Substitutions in a nanobody against a Terriglobus DUF721 protein

The starting design was a nanobody that sat against a DUF721 domain-containing protein from Terriglobus, using its framework as well as its loops. All structures and effects on binding described here were predicted by computation, and none was measured. Both chains are numbered sequentially.

Target: MQTMRDLLRSVLGDSLSALPPVERLAAAWPVAAGSSIAVHSLVARLEGTVVTVHVADRAWLQQLRSMTPQLRGELSRIARVPLTDILFEYSHD

Starting nanobody: QVQLVESGGGLVQPGRSLRLSCAASGYTISDSPLAWYRQAPGKQRELVASIFSGGTKYYADSVKGRFTISRDNGKNTVYLQMNSLKPEDTAVYYCNVGYKGYWGQGTQVTVSS

The predicted pose of the binder on its target:
Amino acid sequence: MQTMRDLLRSVLGDSLSALPPVERLAAAWPVAAGSSIAVHSLVARLEGTVVTVHVADRAWLQQLRSMTPQLRGELSRIARVPLTDILFEYSHD
Amino acid sequence: QVQLVESGGGLVQPGRSLRLSCAASGYTISDSPLAWYRQAPGKQRELVASIFSGGTKYYADSVKGRFTISRDNGKNTVYLQMNSLKPEDTAVYYCNVGYKGYWGQGTQVTVSS
Repeated sequence: MQTMRDLLRSVLGDSLSALPPVERLAAAWPVAAGSSIAVHSLVARLEGTVVTVHVADRAWLQQLRSMTPQLRGELSRIARVPLTDILFEYSHD
Repeated sequence: QVQLVESGGGLVQPGRSLRLSCAASGYTISDSPLAWYRQAPGKQRELVASIFSGGTKYYADSVKGRFTISRDNGKNTVYLQMNSLKPEDTAVYYCNVGYKGYWGQGTQVTVSS
């Protein structure tokens, strides 16, 4: 039996196929990263196969960078966008 | 049902200003990251500005100092004040609710002499 998270991933992936890649990545990010991370971050851009994610809280940068292989795979799978890397950037205002 | 409706775009000369609005319905914007993205012809969308629930703001380097994002939770609306517009700012501008992945239809901004 699928968990609600697994069901959302499957349905989201199918629904996203009509969207351009950045829009797919932006919609998939909260599912891949979880709500705690997603409320403090946004997909900024895609350059080739490298997606950049802006992070609002510097305290998250080191942890997110250490999780990159897992996040990249999950984000790529959910969004159906080939990714070779995720870059995390921070900029305060 | 969630809807985001952008407005305020137009054709302006370089150096002028525009204010974009994004009115949300079916969703309360106070708890989500809110953002403006833009898409120039032949390019993919890119993040221009965002405001997070704690008030932290982000601006792309290309617009920092010229653009200001703000929100009015009472009107369920997010704004982008765009000053000192340049031809490279020409794009369709999209409002986005990041946590939920909702997008508006976009509003065209054209900066040309």

The nanobody's Y37 and L47 hydrogen-bonded to the backbone of a target strand at V43 and A44. Its Q44, R45 and W103 covered the target's helical V22 and E23, with R45 forming a salt bridge to E23. From the loops, P33 and F52 met the target's L42, Y58 lay against its H54, and Y99 reached the helix bearing S35 to V39. Below, substituted positions belong to the nanobody, and the residues they contact belong to the target.

The first variant, Y99P, replaced the CDR3 tyrosine resting on S35, A38 and V39. It was predicted to be strongly deleterious, and no reliable pose emerged. Proline probably could not reach the helix and may have distorted the loop. The starting sequence remained the working design.

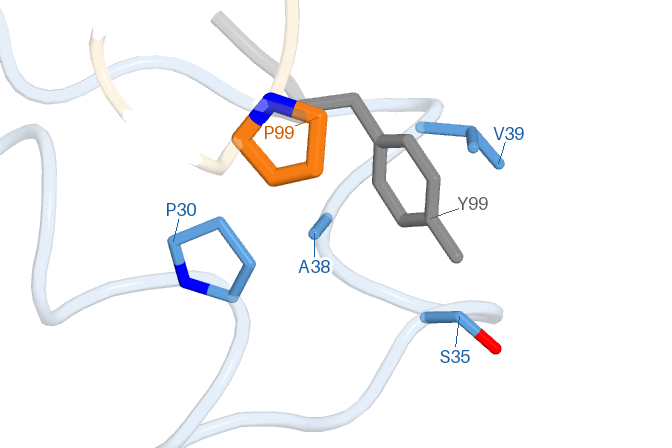
Y99P overlaid on the earlier pose near S35, A38 and V39, with the old side chain gray, the new one orange and target residues blue. In every panel, a dashed line is a polar contact in that particular model; the text counts only contacts that most of the models share.

Y58F came together with Y99M. In CDR2, Y58 had touched H54 and S91 and hydrogen-bonded to E89, while Y99 lay on the helix. The modelled interaction got stronger, and this became the working design. F58 gave up the hydrogen bond but kept its other contacts, and M99 covered the same residues as the tyrosine. Flexible methionine may fit that small, mostly nonpolar patch better, though the pair alone could not establish this.

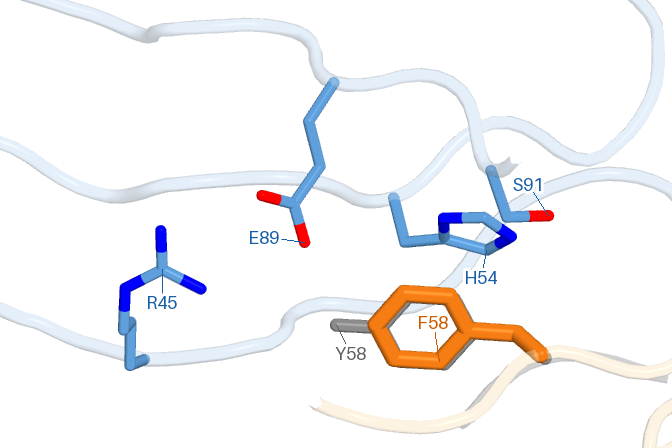
Y58F beside the target's H54, E89 and S91.

N96Y changed a CDR3 asparagine that only grazed L42. It was predicted to improve binding and was carried forward. The tyrosine settled against L42, presumably burying leucine surface that the short, polar asparagine had left exposed.

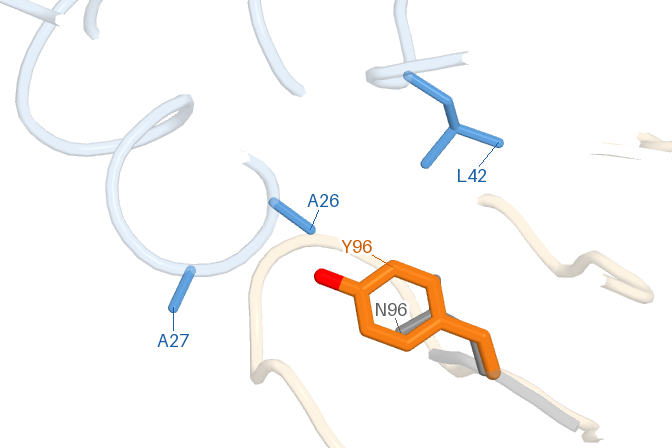
N96Y with the target's A26, A27 and L42.

Next, F52Y was paired with G98R. F52 in CDR2 spanned H40, S41, L42, H54 and A56, and G98 in CDR3 just brushed L42. Computed binding fell sharply, leaving no dependable pose and no reason to keep the pair. A long, charged arginine might be hard to accommodate beside the leucine, but the two effects were not separated.

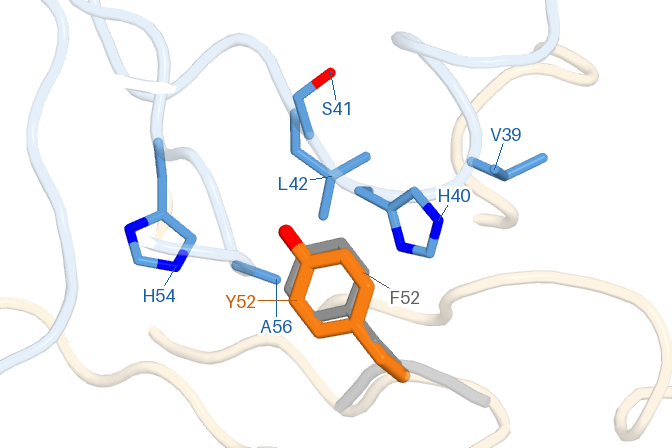
F52Y overlaid on the earlier pose, among H40, S41, L42, H54 and A56.

A35G and G98F altered two small residues at the fringe of L42, one in CDR1 and one in CDR3. The pair was predicted to impair binding severely and was dropped. G35 still skimmed L42, while F98 reached W29, P30, A38 and L42. The added contacts did not explain the loss, which could reflect loop strain or a cavity left by the alanine.

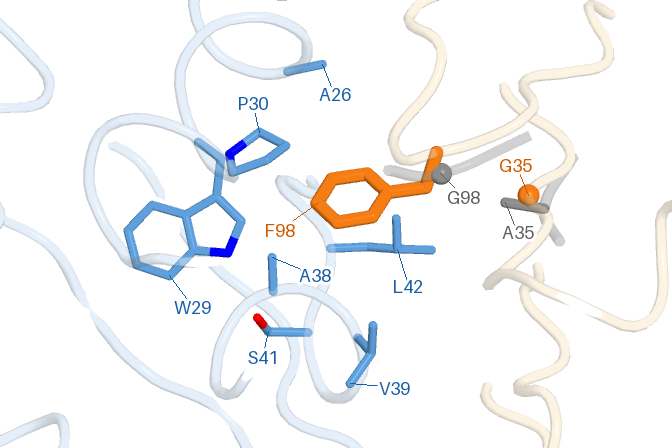
G98F and A35G near W29, P30, A38 and L42.

F58S with Y96V replaced the rings lying on H54 and S91 and on L42, respectively. The modelled interaction became much weaker, so the working design stood. S58 hydrogen-bonded to H54 and the nanobody's Y59 gained a backbone hydrogen bond to S91, but V96 had no lasting contact. The new polar bonds apparently could not make up for the lost aromatic packing.

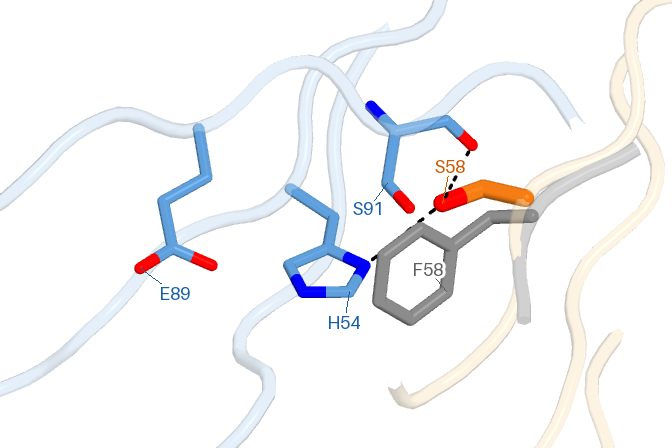
F58S beside H54, E89 and S91.

F52W enlarged the ring that bridged the H40 to L42 stretch, H54 and A56. This was predicted to be neutral and was not adopted. Tryptophan touched the same residues, but the nanobody's P33 lost V39 and L42, and its T56 lost A56. The larger ring seemed to fit at its neighbors' expense.

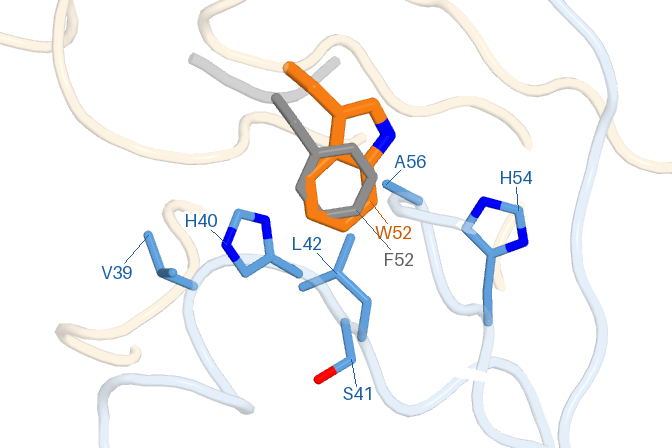
F52W among H40, S41, L42, H54 and A56.

K57R was combined with Y96N. K57 had made only glancing contact with S91, whereas Y96 rested on L42. Computed binding went down, and neither was kept. R57 merely brushed D93, N96 was again marginal at L42, and the nanobody's T56 lost A56. Undoing the earlier tyrosine gain was the simplest explanation.

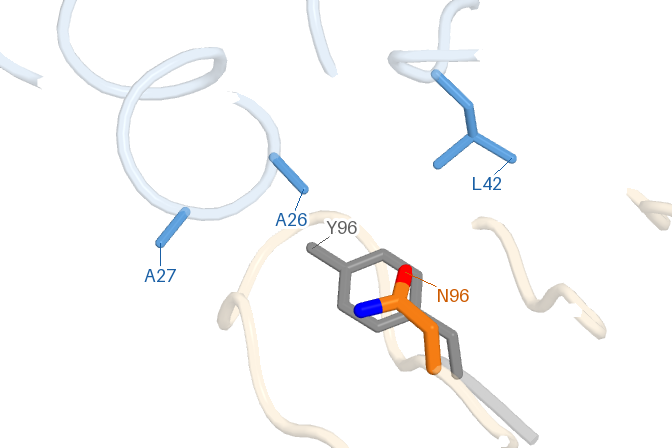
Y96N near A26, A27 and L42.

F52L and Y59F changed the ring over L42 and H54 and a CDR2 tyrosine that by then had no persistent contact. They were predicted to be deleterious and were set aside. L52 retained only H40 and A56, and F59 stayed uninvolved. Although F58 picked up V55 and A56, leucine probably covered too little of the site.

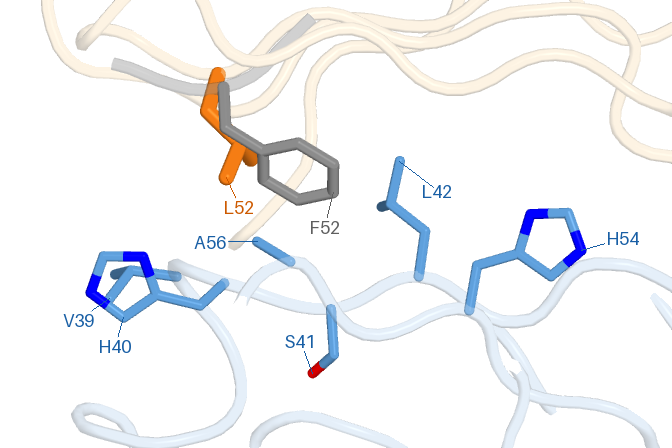
F52L with H40, S41, L42, H54 and A56.

F52L was then tried with Y96V, exchanging two aromatic residues that both touched L42. The modelled interaction weakened greatly, and the working design was unchanged. No pose could be trusted, plausibly because the leucine had lost cover from CDR2 and CDR3 at once.

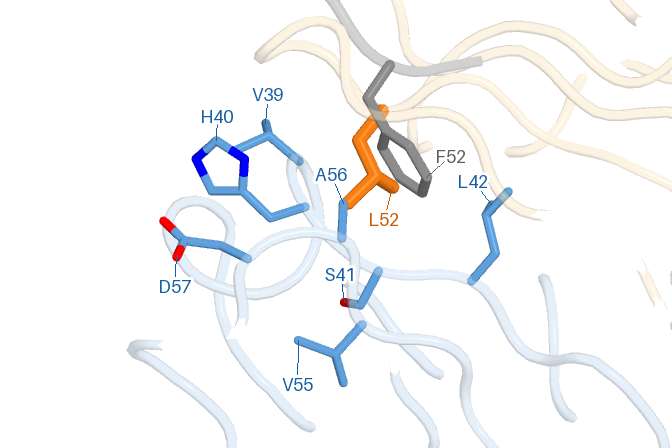
F52L overlaid on the earlier pose, near H40, S41, L42 and A56.

F58Y restored the hydroxyl to the ring against H54 and S91. Computed binding was essentially unchanged, and phenylalanine stayed. The hydrogen bond to E89 returned, perhaps only repaying the cost of displacing water. This pointed to Y99M as the likely source of the earlier paired gain.

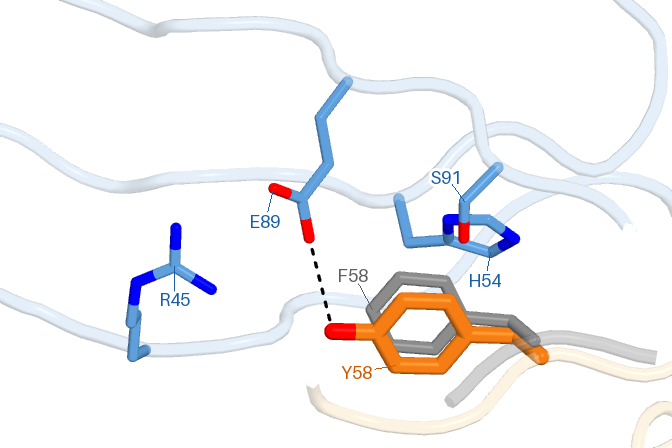
F58Y beside H54, E89 and S91.

A35I and G98L put branched side chains at the two positions that skimmed L42. The variant was predicted to be highly deleterious and was discarded. It gave no convincing pose, consistent with crowding around the leucine, though either substitution could have been responsible.

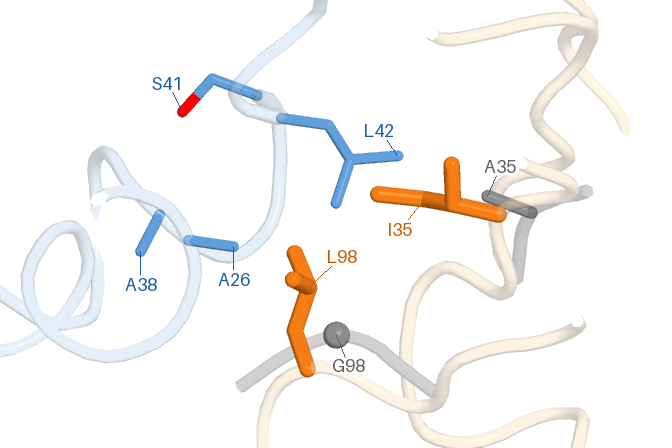
G98L and A35I overlaid on the earlier pose, near A26, A38, S41 and L42.

Y96V alone tested the tyrosine lying on L42. Computed binding dropped steeply, so tyrosine was retained. Valine made no stable contact, suggesting that hydrophobicity was of little use here without reach. This substitution could by itself have accounted for the large losses in both pairs that contained it.

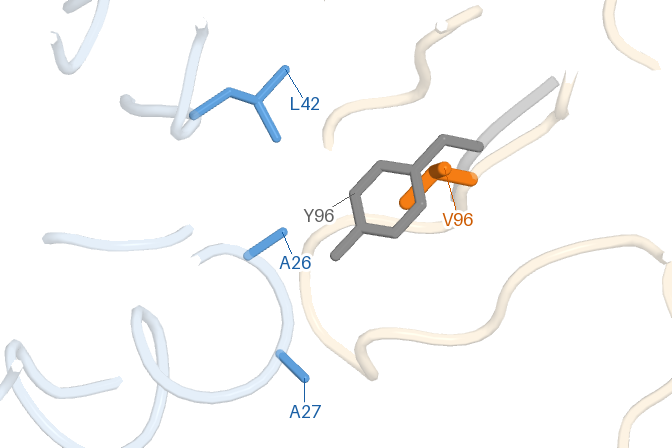
Y96V near A26, A27 and L42.

G98P replaced the flexible glycine at the edge of L42. It was predicted to impair binding and was not kept. Proline did meet L42, while Q44 gained a hydrogen bond to the L46 backbone and F52 reached V39. However, both P33 and Y96 lost L42, so the new contact seemed to displace more useful ones.

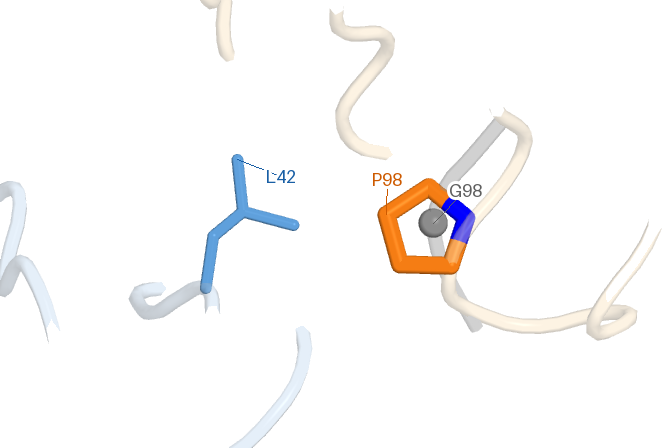
G98P beside the target's L42.

T56Y extended a CDR2 threonine that touched A56. The modelled interaction was about as strong as before, and threonine stayed. Y56 lay against H54, A56 and Y90 and hydrogen-bonded to H54 and the S91 backbone. The contacts did not explain why this brought no gain.

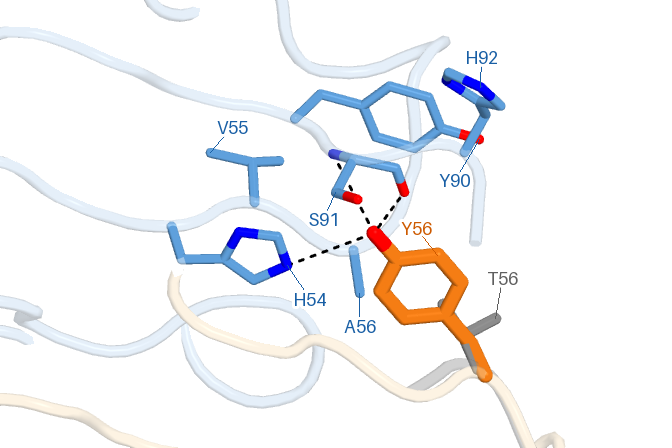
T56Y with H54, A56, Y90 and S91.

S50T and F58I changed a CDR2 serine that grazed L42 and H54 and the ring on H54 and S91. Together they were predicted to be neutral, leaving the working design as it was. T50 engaged L42 as F52 lost it, I58 kept only H54, and Q44 bonded to the L46 backbone. Gains and losses may have cancelled.

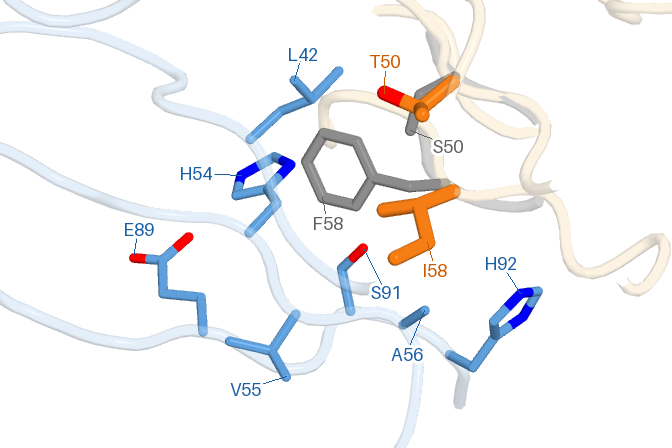
F58I and S50T near L42, H54 and S91.

P33N was paired with F52Y. P33 in CDR1 had rested on V39 and L42, and F52 on H40, S41, L42, H54 and A56. The combination was predicted to be beneficial and became the working design. Both positions kept those contacts. N33 added hydrogen bonds to the backbone of A38 and S41, Y52 bonded to H54, and the nanobody's S53 bonded to the V39 backbone. Unlike proline, asparagine can donate hydrogen bonds, which probably suited the backbone where the target's helix ends. Neither substitution could be credited alone, but tolerance of Y52 here cast suspicion on G98R in the earlier pair.

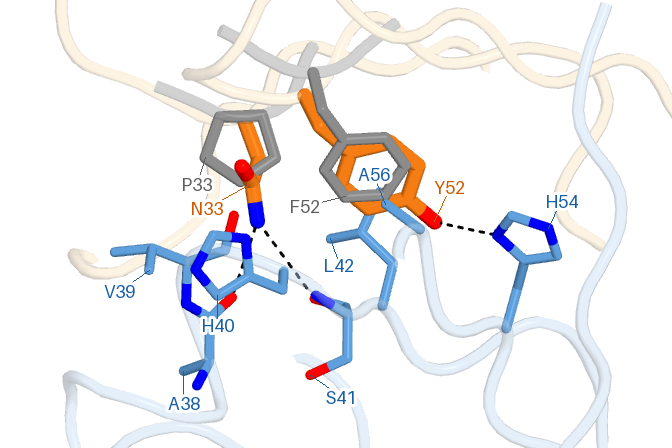
F52Y and P33N with A38, V39, S41, L42 and H54.

F58Y was revisited in this background, where F58 touched only H54. It made no appreciable difference to computed binding and was not adopted. Tyrosine likewise touched only H54, so its hydroxyl again appeared dispensable.

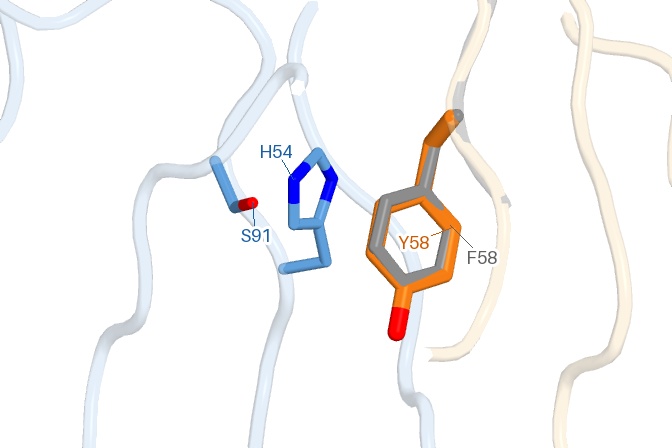
F58Y near H54 and S91.

Y52G came with Y96N. Y52 had covered its broad site and hydrogen-bonded to H54, while Y96 now lay on A26 and L42 and bonded to the A26 backbone. The modelled interaction got far weaker, with no credible pose, and both tyrosines were kept. Removing the two rings presumably stripped away much of the packing around L42.

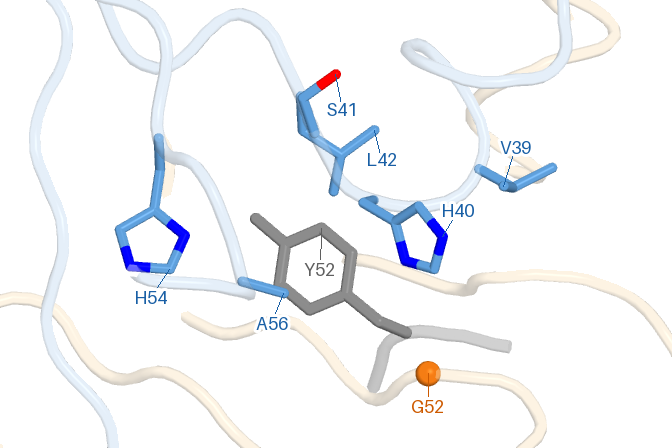
Y52G overlaid on the earlier pose, among H40, S41, L42, H54 and A56.

The best design overall carried P33N, F52Y, Y58F, N96Y and Y99M. It was predicted to bind far better than the start, with a confidently modelled interface that also included a salt bridge from its K64 to the target's D93.

Final nanobody: QVQLVESGGGLVQPGRSLRLSCAASGYTISDSNLAWYRQAPGKQRELVASIYSGGTKFYADSVKGRFTISRDNGKNTVYLQMNSLKPEDTAVYYCYVGMKGYWGQGTQVTVSS

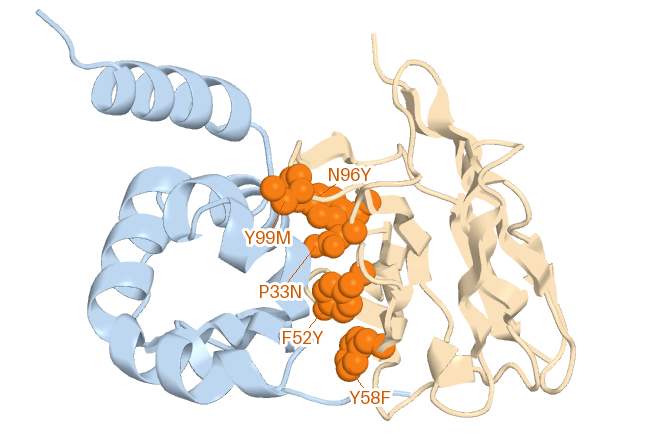
The final complex, with the target pale blue, the nanobody pale orange and side chains that differ from the start as orange spheres.

For this target, the predictions favor surrounding L42 with aromatic rings at nanobody positions 52 and 96, with tyrosine at 96 reaching toward A26. They favor N33 together with Y52, adding hydrogen bonds to the A38 and S41 backbone and to H54 without giving up packing, and probably methionine at 99 against the helix. Position 58 accepts either phenylalanine or tyrosine against H54. The framework contacts from Y37 and L47 to the strand and from R45 to E23 persisted, though those residues were never varied. The predictions argue against shrinking 52 or 96, against proline at 98 or 99 and, less certainly, against bulk at 98 or changes to A35, which were tried only in pairs. Extra contacts alone, as at 56, did not ensure stronger predicted binding.